Biochemist: What is the target, and where does the binder sit?

Structural biologist: It is a MaoC-like domain-containing protein from Alphaproteobacteria, possibly a single domain. A nanobody covers a patch of strands and neighbouring loops. Structures and binding outcomes alike are computed, with nothing measured.

Biochemist: The target sequence is: MQYSKMFFEDFKIGLVLKTESKKITKKEIISFAKNYDPQDFHIDEKKAKNGPFGTLVSSGFMTLGVSFTQFFETGVVKDTSMGAWGIDELRWTYPVYPDDELKSEVKVLEKKLSSKNPNKGTVRTLNTVTNQNNKVVMTWIANFLIKTKN

The starting nanobody, numbered sequentially like the target, is: QVQLVESGGGLAKPGGSLRLSCVATGTILGIYSMGWYRQAPGKDRELVAEIFKTGLIIYADSVKGRFTISRDDAKNAVYLQMSDLKSEDTAVYYCNIMAWIPDGPLPALQKYWGQGTRVTVSS

Predicted complex (target, then binder):
């Protein structure tokens, strides 16, 4: 699905954006985890077999980065993002395995223009990440700051 | 084995009303959200309204003020009261839930869709 740049006004409540899929490789899982989540079941396949998941699995923090990247790569906020002030209700709901194919749906829940600065507003999105079997692996709610048209 | 059964579609005149119902059956451990989508011929499926377990309700701008979503937790049911119908509301309406279900030793969160119910608004 291909999208154009969106300003605050373009984010209609109930709008659903769909992203391209990304394959999660074993190399990426291990590389991320060595730097940012160095638990044995994210780094060492042999130890992971005897771990809580029975195999190597991705860090949930990696999955969050992938999901944001998928949204950003739609291009809708490339020139209009002013950052974000937080994430609400982040939930890791199913393991992510090597070679899983992940995609995101981004749904606009709410929006609020800044009462003192008409140049920006908050767009709250529900981000739902699914694997190749339509199992939800993560949900998170973003509070993005987005430029207005004026 | 979750099944969604929609009902209440049909033919209406502009300005008229219809009420859609959707009942979820099967083993459900908890409901994250329930909602309605619609798809007109040749168009993408779009959200109409959704109600979340937190009590948050969202409506597409095109239906806000005319449509009302509600739920009956005892029946695992969601309803869409449609008023002031317009020709642009003509579509197949689909119930959607996101729910926790049993998945071996652990629950899984999964989306389910109904078969659709047709709404036609014409003079």
């Amino acid at each position: 699905m291909q999208y154009s740049k969106m300003f605050f006004e373009d984010f209609k409540i109930g709008l659903v954006l769909k992203t391209e899929s990304k394959k999660i490789t074993k190399k990426e899982i291990i590389s991320f985890a060595k730097n940012y989540d160095p638990q044995d079941f994210h780094i060492d396949e042999k130890k992971a077999k005897n771990g809580p998941f029975g195999t190597l699995v991705s860090s949930g923090f990696m999955t969050l980065g992938v999901s944001f990247t998928q949204f950003f790569e739609t291009g809708v906020v490339k020139d209009t993002s002013m950052g974000a002030w937080g994430i609400d209700e982040l939930r890791w709901t199913y393991p992510v395995y090597p070679d899983d194919e992940l995609k995101s749906e981004v749904k606009v829940l709410e929006k609020k223009l800044s009462s003192k600065n008409p140049n920006k507003g908050t767009v709250r999105t529900l981000n739902t990440v699914t694997n190749q079997n339509n199992k939800v692996v993560m949900t998170w709610i973003a509070n993005f700051l987005i430029k207005t048209k004026n | 084995q979750v099944q969604l059964v929609e009902s209440g579609g049909g033919l209406a005149k502009p300005g008229g009303s219809l009420r859609l119902s959707c009942v979820a059956t099967g083993t459900i451990l908890g409901i994250y959200s329930m909602g309605w989508y619609r798809q007109a011929p040749g168009k993408d499926r779009e959200l109409v309204a959704e109600i979340f377990k937190t009590g948050l309700i969202i409506y597409a701008d095109s239906v806000k003020g005319r449509f009302t979503i509600s739920r009956d937790d005892a029946k695992n049911a969601v309803y869409l009261q449609m008023s002031d119908l317009k020709s642009e509301d003509t579509a197949v309406y689909y119930c959607n839930i996101m729910a926790w279900i049993p998945d071996g030793p652990l629950p899984a969160l999964q989306k389910y869709w109904g078969q659709g119910t047709r709404v036609t608004v014409s003079s």

The first mutant swaps binder Tyr32 to Phe, Met98 to Leu, Gly104 to Asp and Ala108 to Pro. What happens?

Structural biologist: Tyr32 grazes target Leu126 and Thr139, Met98 brushes Thr128, Val136 and Thr139, Ala108 skims Lys135, and Gly104 has no regular partner. The set is expected to hurt badly, leaving no reliable pose. Proline may constrain CDR3, but no swap is isolated.

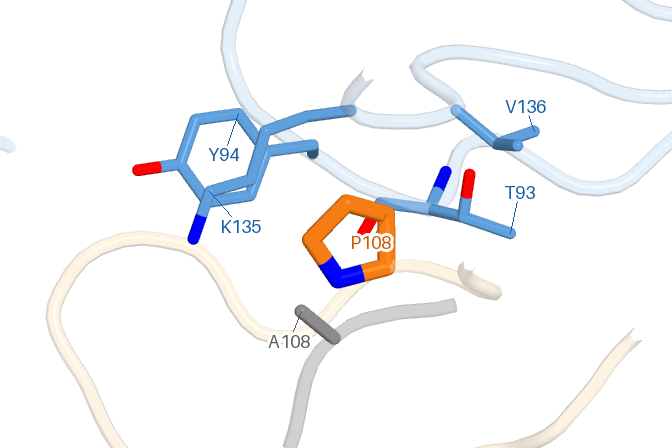
Ala108 to Pro, overlaid on the earlier pose near target Tyr94 and Lys135, with the old side chain gray, the new orange and target residues blue. In every panel, a dashed line is a polar contact in that particular model; the discussion ignores those that don't recur across predictions.

Biochemist: What about Tyr59 to Ser, Asp103 to Ser, Ala108 to Gly and Leu109 to Gly?

Structural biologist: Tyr59 grazes target Ile13, Ala108 skims Lys135, and Asp103 forms a salt bridge with that lysine. Binder Leu109 rests against target Val136, their backbones hydrogen bonded. This is expected to hurt severely. Placement becomes uncertain, perhaps because CDR3 loses charge, bulk and stiffness.

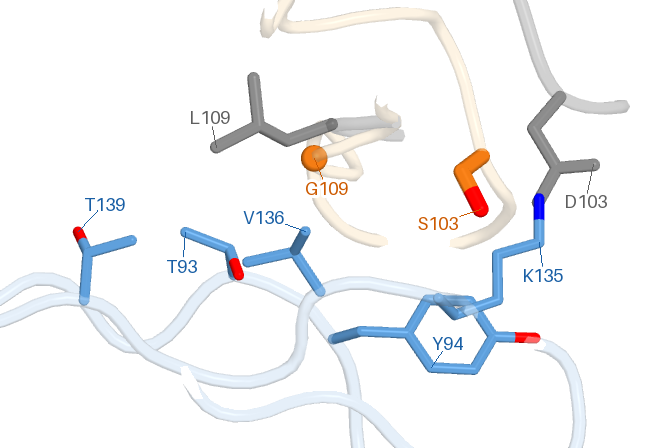
Leu109 to Gly and Asp103 to Ser, near target Lys135 and Val136.

Biochemist: And Tyr32 to Val, Glu50 to Pro, Ile58 to Tyr and Leu109 to Phe?

Structural biologist: Besides the Tyr32 and Leu109 contacts, these involve Glu50's salt bridge to target Lys107 and Ile58's packing against target Ile13 and Leu109. They are expected to hurt greatly. No dependable pose emerges; proline removes the charge and may disrupt its strand.

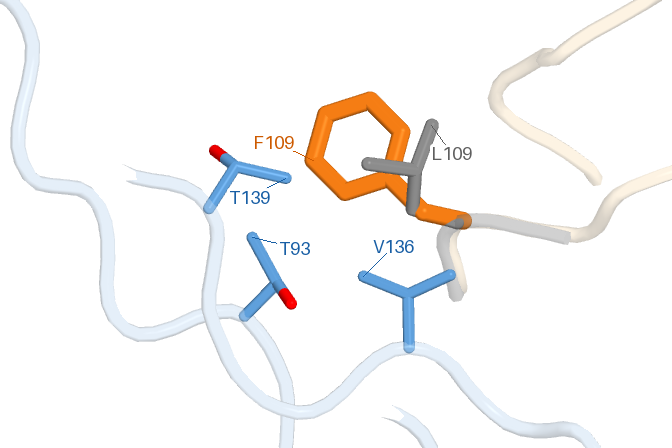
Leu109 to Phe, overlaid on the earlier pose near target Val136.

Biochemist: Take Phe52 to Trp, Tyr59 to Trp, Trp100 to Pro and Leu109 to Ile.

Structural biologist: Phe52 lies against target Leu109 and Leu126, Tyr59 near Ile13, Trp100 against Thr93, and binder Leu109 against Val136. The mutant is expected to hurt substantially and has no convincing pose. Reshaping several hydrophobic contacts probably spoils the fit.

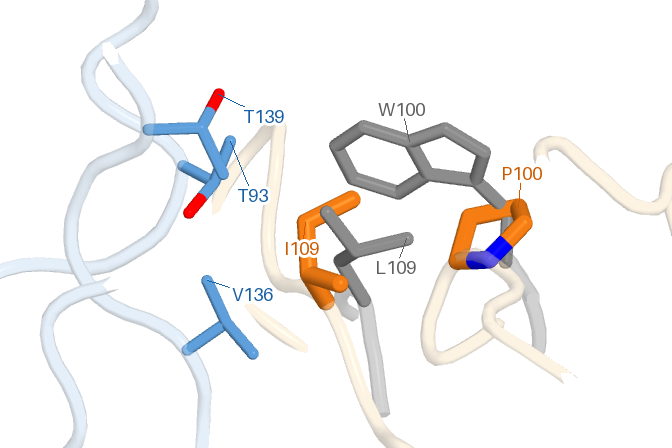
Leu109 to Ile and Trp100 to Pro, overlaid on the earlier pose near target Thr93 and Val136.

Biochemist: How about Tyr32 to Trp, Glu50 to Asn, Phe52 to Tyr and Asp103 to Asn?

Structural biologist: Both aromatics reach target Leu126, and the acids pair with target Lys107 and Lys135. These swaps are expected to hurt heavily. The pose is unresolved, plausibly because neutral amides cannot form salt bridges.

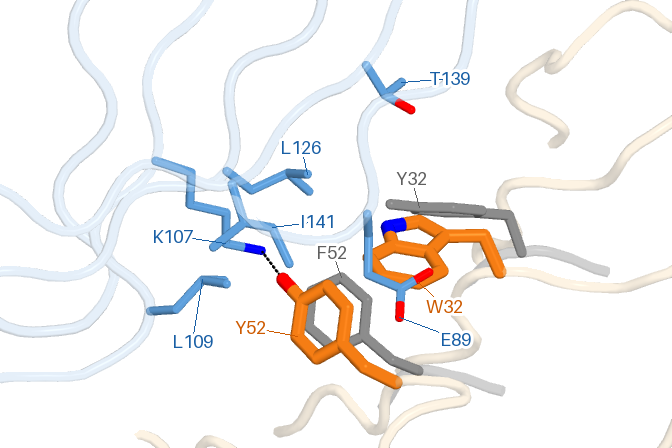
Phe52 to Tyr and Tyr32 to Trp, near target Leu109, Leu126 and Thr139.

Biochemist: Glu50 to Gln alone?

Structural biologist: Glu50 pairs with target Lys107. The swap is expected to hurt badly, with no trustworthy pose. Glutamine keeps roughly the same shape, which suggests the negative charge matters.

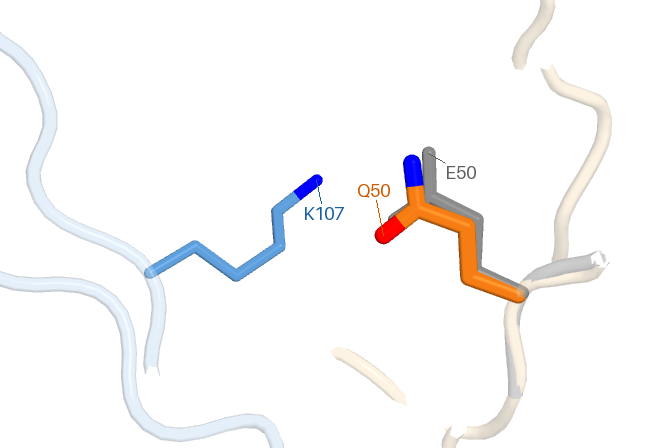
Glu50 to Gln, overlaid on the earlier pose beside target Lys107.

Biochemist: Leu56 to Glu with Trp100 to Tyr?

Structural biologist: Leu56 touches target Leu109, and Trp100 covers Thr93. The pair is expected to hurt severely, and docking becomes unreliable. An acid may suit neither that leucine nor nearby target Glu110, though the smaller ring could also contribute.

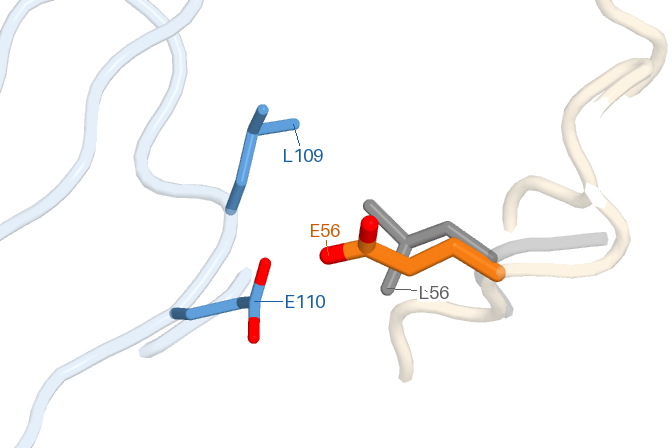
Leu56 to Glu, overlaid on the earlier pose near target Leu109 and Glu110.

Biochemist: Ala108 to Tyr with Gln110 to Thr?

Structural biologist: They lightly touch target Lys135 and Asn134, respectively. This is expected to hurt, though less drastically. There is no firm pose, and such faint contacts don't explain why.

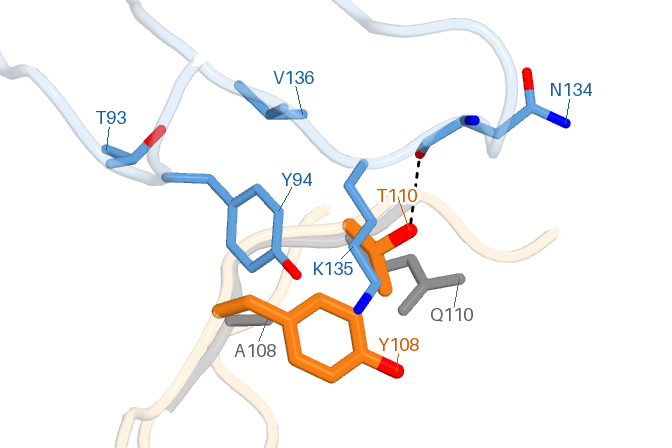
Ala108 to Tyr and Gln110 to Thr, near target Asn134 and Lys135.

Biochemist: What does Leu56 to Phe do?

Structural biologist: Leu56 sits against target Leu109. The swap is expected to help, so this mutant replaces the start as the running best. Phe56 lies against target Glu110, its broad ring possibly covering that side chain's nonpolar stem.

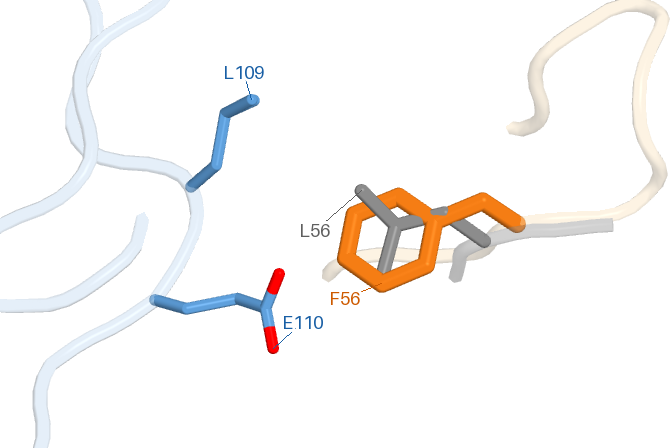
Leu56 to Phe, beside target Leu109 and Glu110.

Biochemist: And Phe56 to His?

Structural biologist: Phe56 leans on target Glu110. Histidine is expected to hurt greatly and gives no reliable pose. Since leucine is tolerated, hydrophobicity probably matters more than having a ring.

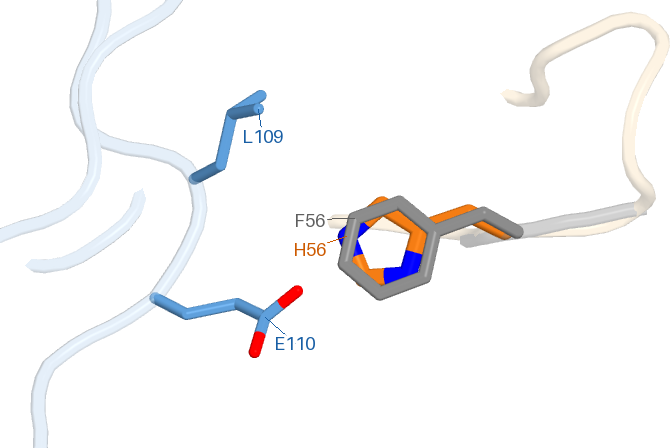
Phe56 to His, beside target Leu109 and Glu110.

Biochemist: Tyr32 to Leu with Leu109 to Gly?

Structural biologist: Tyr32 brushes target Leu126 and Thr139, while binder Leu109 holds Val136. Together the swaps are expected to hurt badly. The placement is uncertain; glycine can still make backbone bonds, but offers no side chain for packing and may loosen the loop.

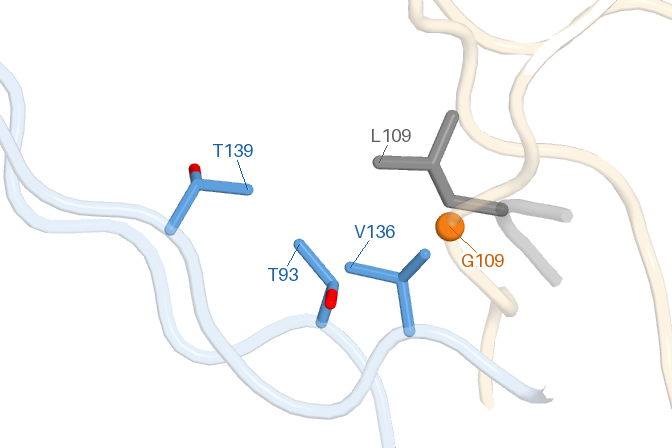
Leu109 to Gly, near target Thr93 and Val136.

Biochemist: Ile58 to Thr?

Structural biologist: Ile58 nestles against target Ile13, Lys107 and Leu109. Threonine is expected to hurt severely, leaving no credible pose. It is similarly branched but smaller and polar, likely a poor match for this greasy patch.

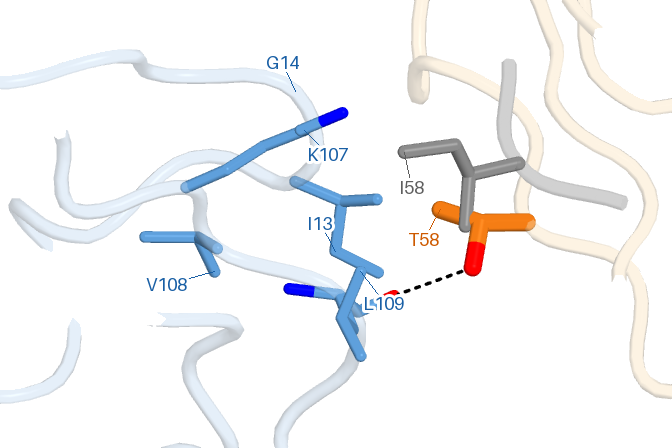
Ile58 to Thr, near target Ile13, Lys107 and Leu109.

Biochemist: Ile58 to Leu with Pro102 to Arg?

Structural biologist: Ile58 fills that same patch, while Pro102 makes no lasting contact. The pair is expected to help and becomes the running best. Leu58 trades target Ile13 for Gly14, and Arg102 stays free. Phe56 gains target Leu109 as Phe52 loses it, and binder Leu106 settles against target Tyr94. Repacking may explain the gain, but neither swap can be credited alone.

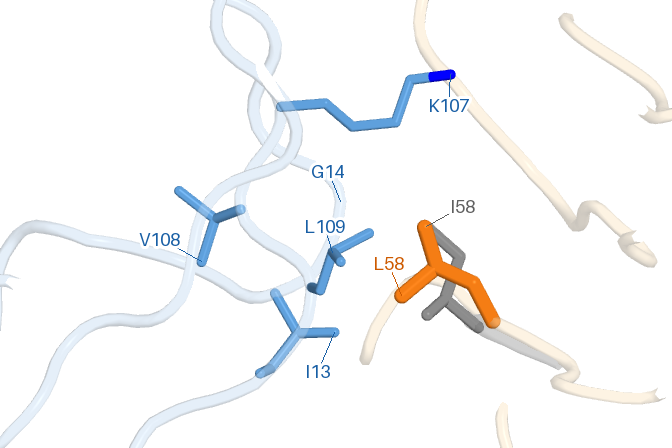
Ile58 to Leu, near target Ile13, Gly14, Lys107 and Leu109.

Biochemist: Consider Tyr32 to Leu, Phe56 to Leu, Leu58 to Ile and Leu106 to Gly.

Structural biologist: On the target, Tyr32 grazes Leu126 and Thr139, Phe56 covers Leu109 and Glu110, Leu58 meets Gly14, Lys107 and Leu109, and Leu106 touches Tyr94 and Pro95. This is expected to hurt substantially. Ile58 regains Ile13, but Leu56 misses Glu110, and Leu32 and Gly106 have no stable partners. Binder Asp103 and Ala108 also release target Tyr94, and Met98 releases Thr128. Despite some new packing elsewhere, CDR3's weakened hold is a plausible cause.

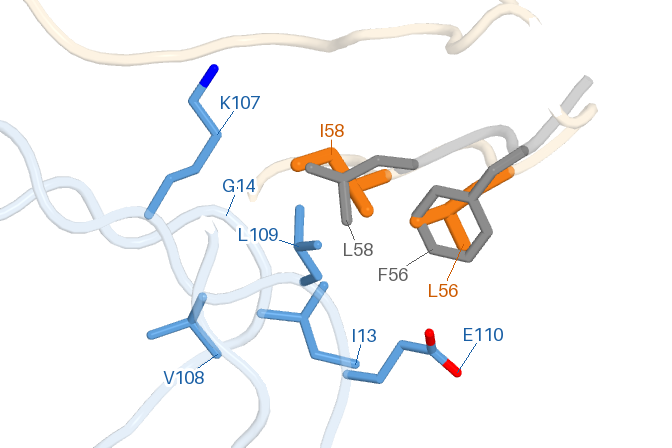
Leu58 to Ile and Phe56 to Leu, near target Ile13, Leu109 and Glu110.

Biochemist: Phe52 to Trp, Phe56 to Tyr, Leu106 to Ile and Leu109 to Met?

Structural biologist: Phe52 touches target Leu126, Phe56 meets Leu109 and Glu110, Leu106 meets Tyr94 and Pro95, and binder Leu109 holds Val136. The combination is expected to hurt heavily, without a dependable pose. Even conservative swaps may disturb closely fitted surfaces.

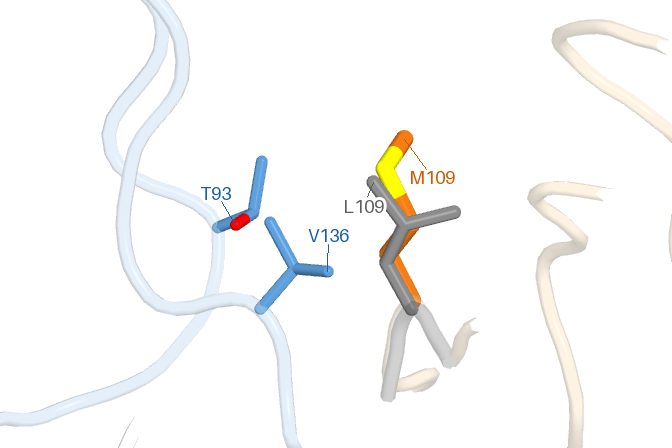
Leu109 to Met, near target Thr93 and Val136.

Biochemist: Binder Leu109 to Tyr alone?

Structural biologist: Leu109 supplies packing and a backbone hydrogen bond to target Val136. Tyrosine is expected to hurt badly. The pose is unresolved, perhaps because the bulky ring pushes the backbones apart.

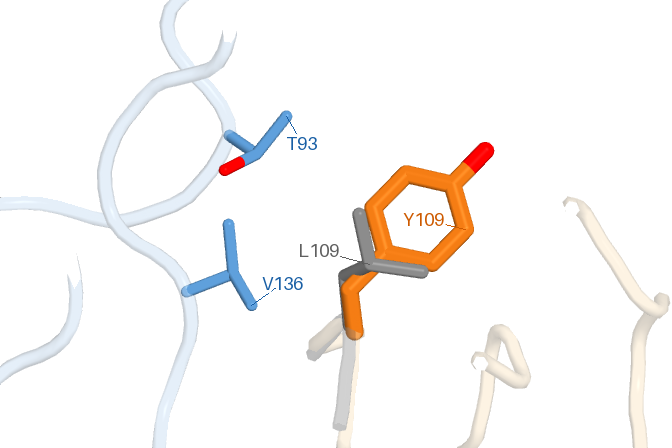
Leu109 to Tyr, overlaid on the earlier pose near target Thr93 and Val136.

Biochemist: Leu58 to Ile, Ala99 to Val, Leu106 to Met and Pro107 to Arg?

Structural biologist: Leu58 touches target Gly14, Lys107 and Leu109, and Ala99 has no regular partner. Leu106 covers target Tyr94 and Pro95, while Pro107 skims Thr93 and Tyr94. These swaps are expected to help, giving a new running best. Ile58 trades Gly14 for Ile13, Phe52 regains target Leu109, and Asp103 loses packing against Lys135. The other swapped positions keep their contact patterns, so the source of the gain is unclear.

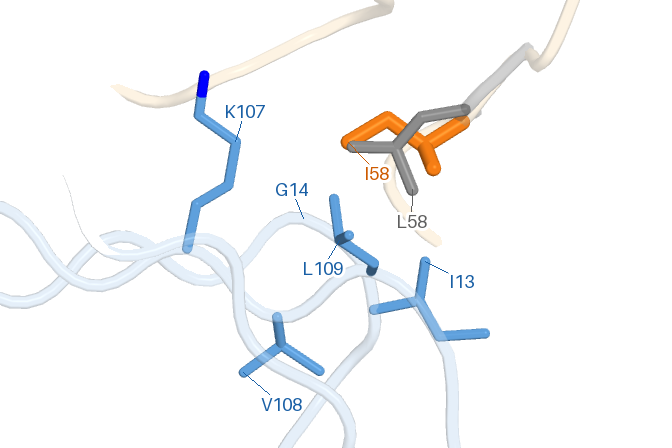
Leu58 to Ile, near target Ile13, Gly14, Lys107 and Leu109.

Biochemist: Which design is best overall?

Structural biologist: That one, with a confidently modelled interface and predicted binding far better than the start. It carries Leu56 to Phe, Ala99 to Val, Pro102 to Arg, Leu106 to Met and Pro107 to Arg.

Its sequence is: QVQLVESGGGLAKPGGSLRLSCVATGTILGIYSMGWYRQAPGKDRELVAEIFKTGFIIYADSVKGRFTISRDDAKNAVYLQMSDLKSEDTAVYYCNIMVWIRDGPMRALQKYWGQGTRVTVSS

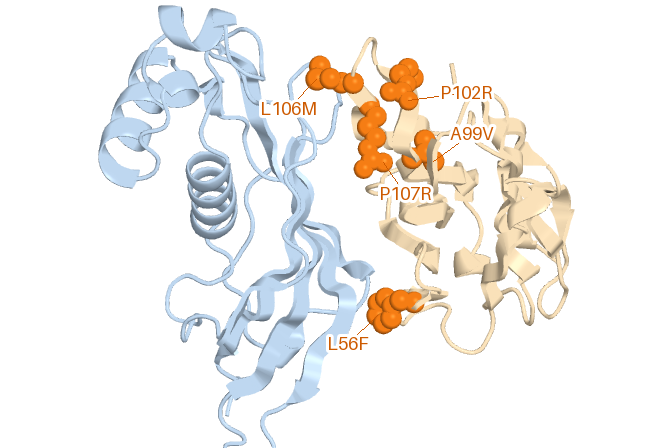
The final complex, with the target pale blue, the binder pale orange and side chains differing from the start as orange spheres.

Biochemist: So what does this target want?

Structural biologist: The predictions favor acidic Glu50 facing target Lys107, surrounded by hydrophobic packing: Phe52, Phe56 and isoleucine or leucine at 58, all around target Leu109. In CDR3 they favor leucine at 109 against target Val136, with leucine or methionine at 106 against Tyr94 and Pro95. The best design also keeps Trp100 on target Thr93, hydrogen bonds from Tyr37 to target Lys107 and Asp103 to target Tyr94, and Lys111 paired with target Glu105, though none is tested alone. The clearest things to avoid are neutralizing binder position 50, putting polar side chains at 56 or 58, and placing a bulky ring at 109.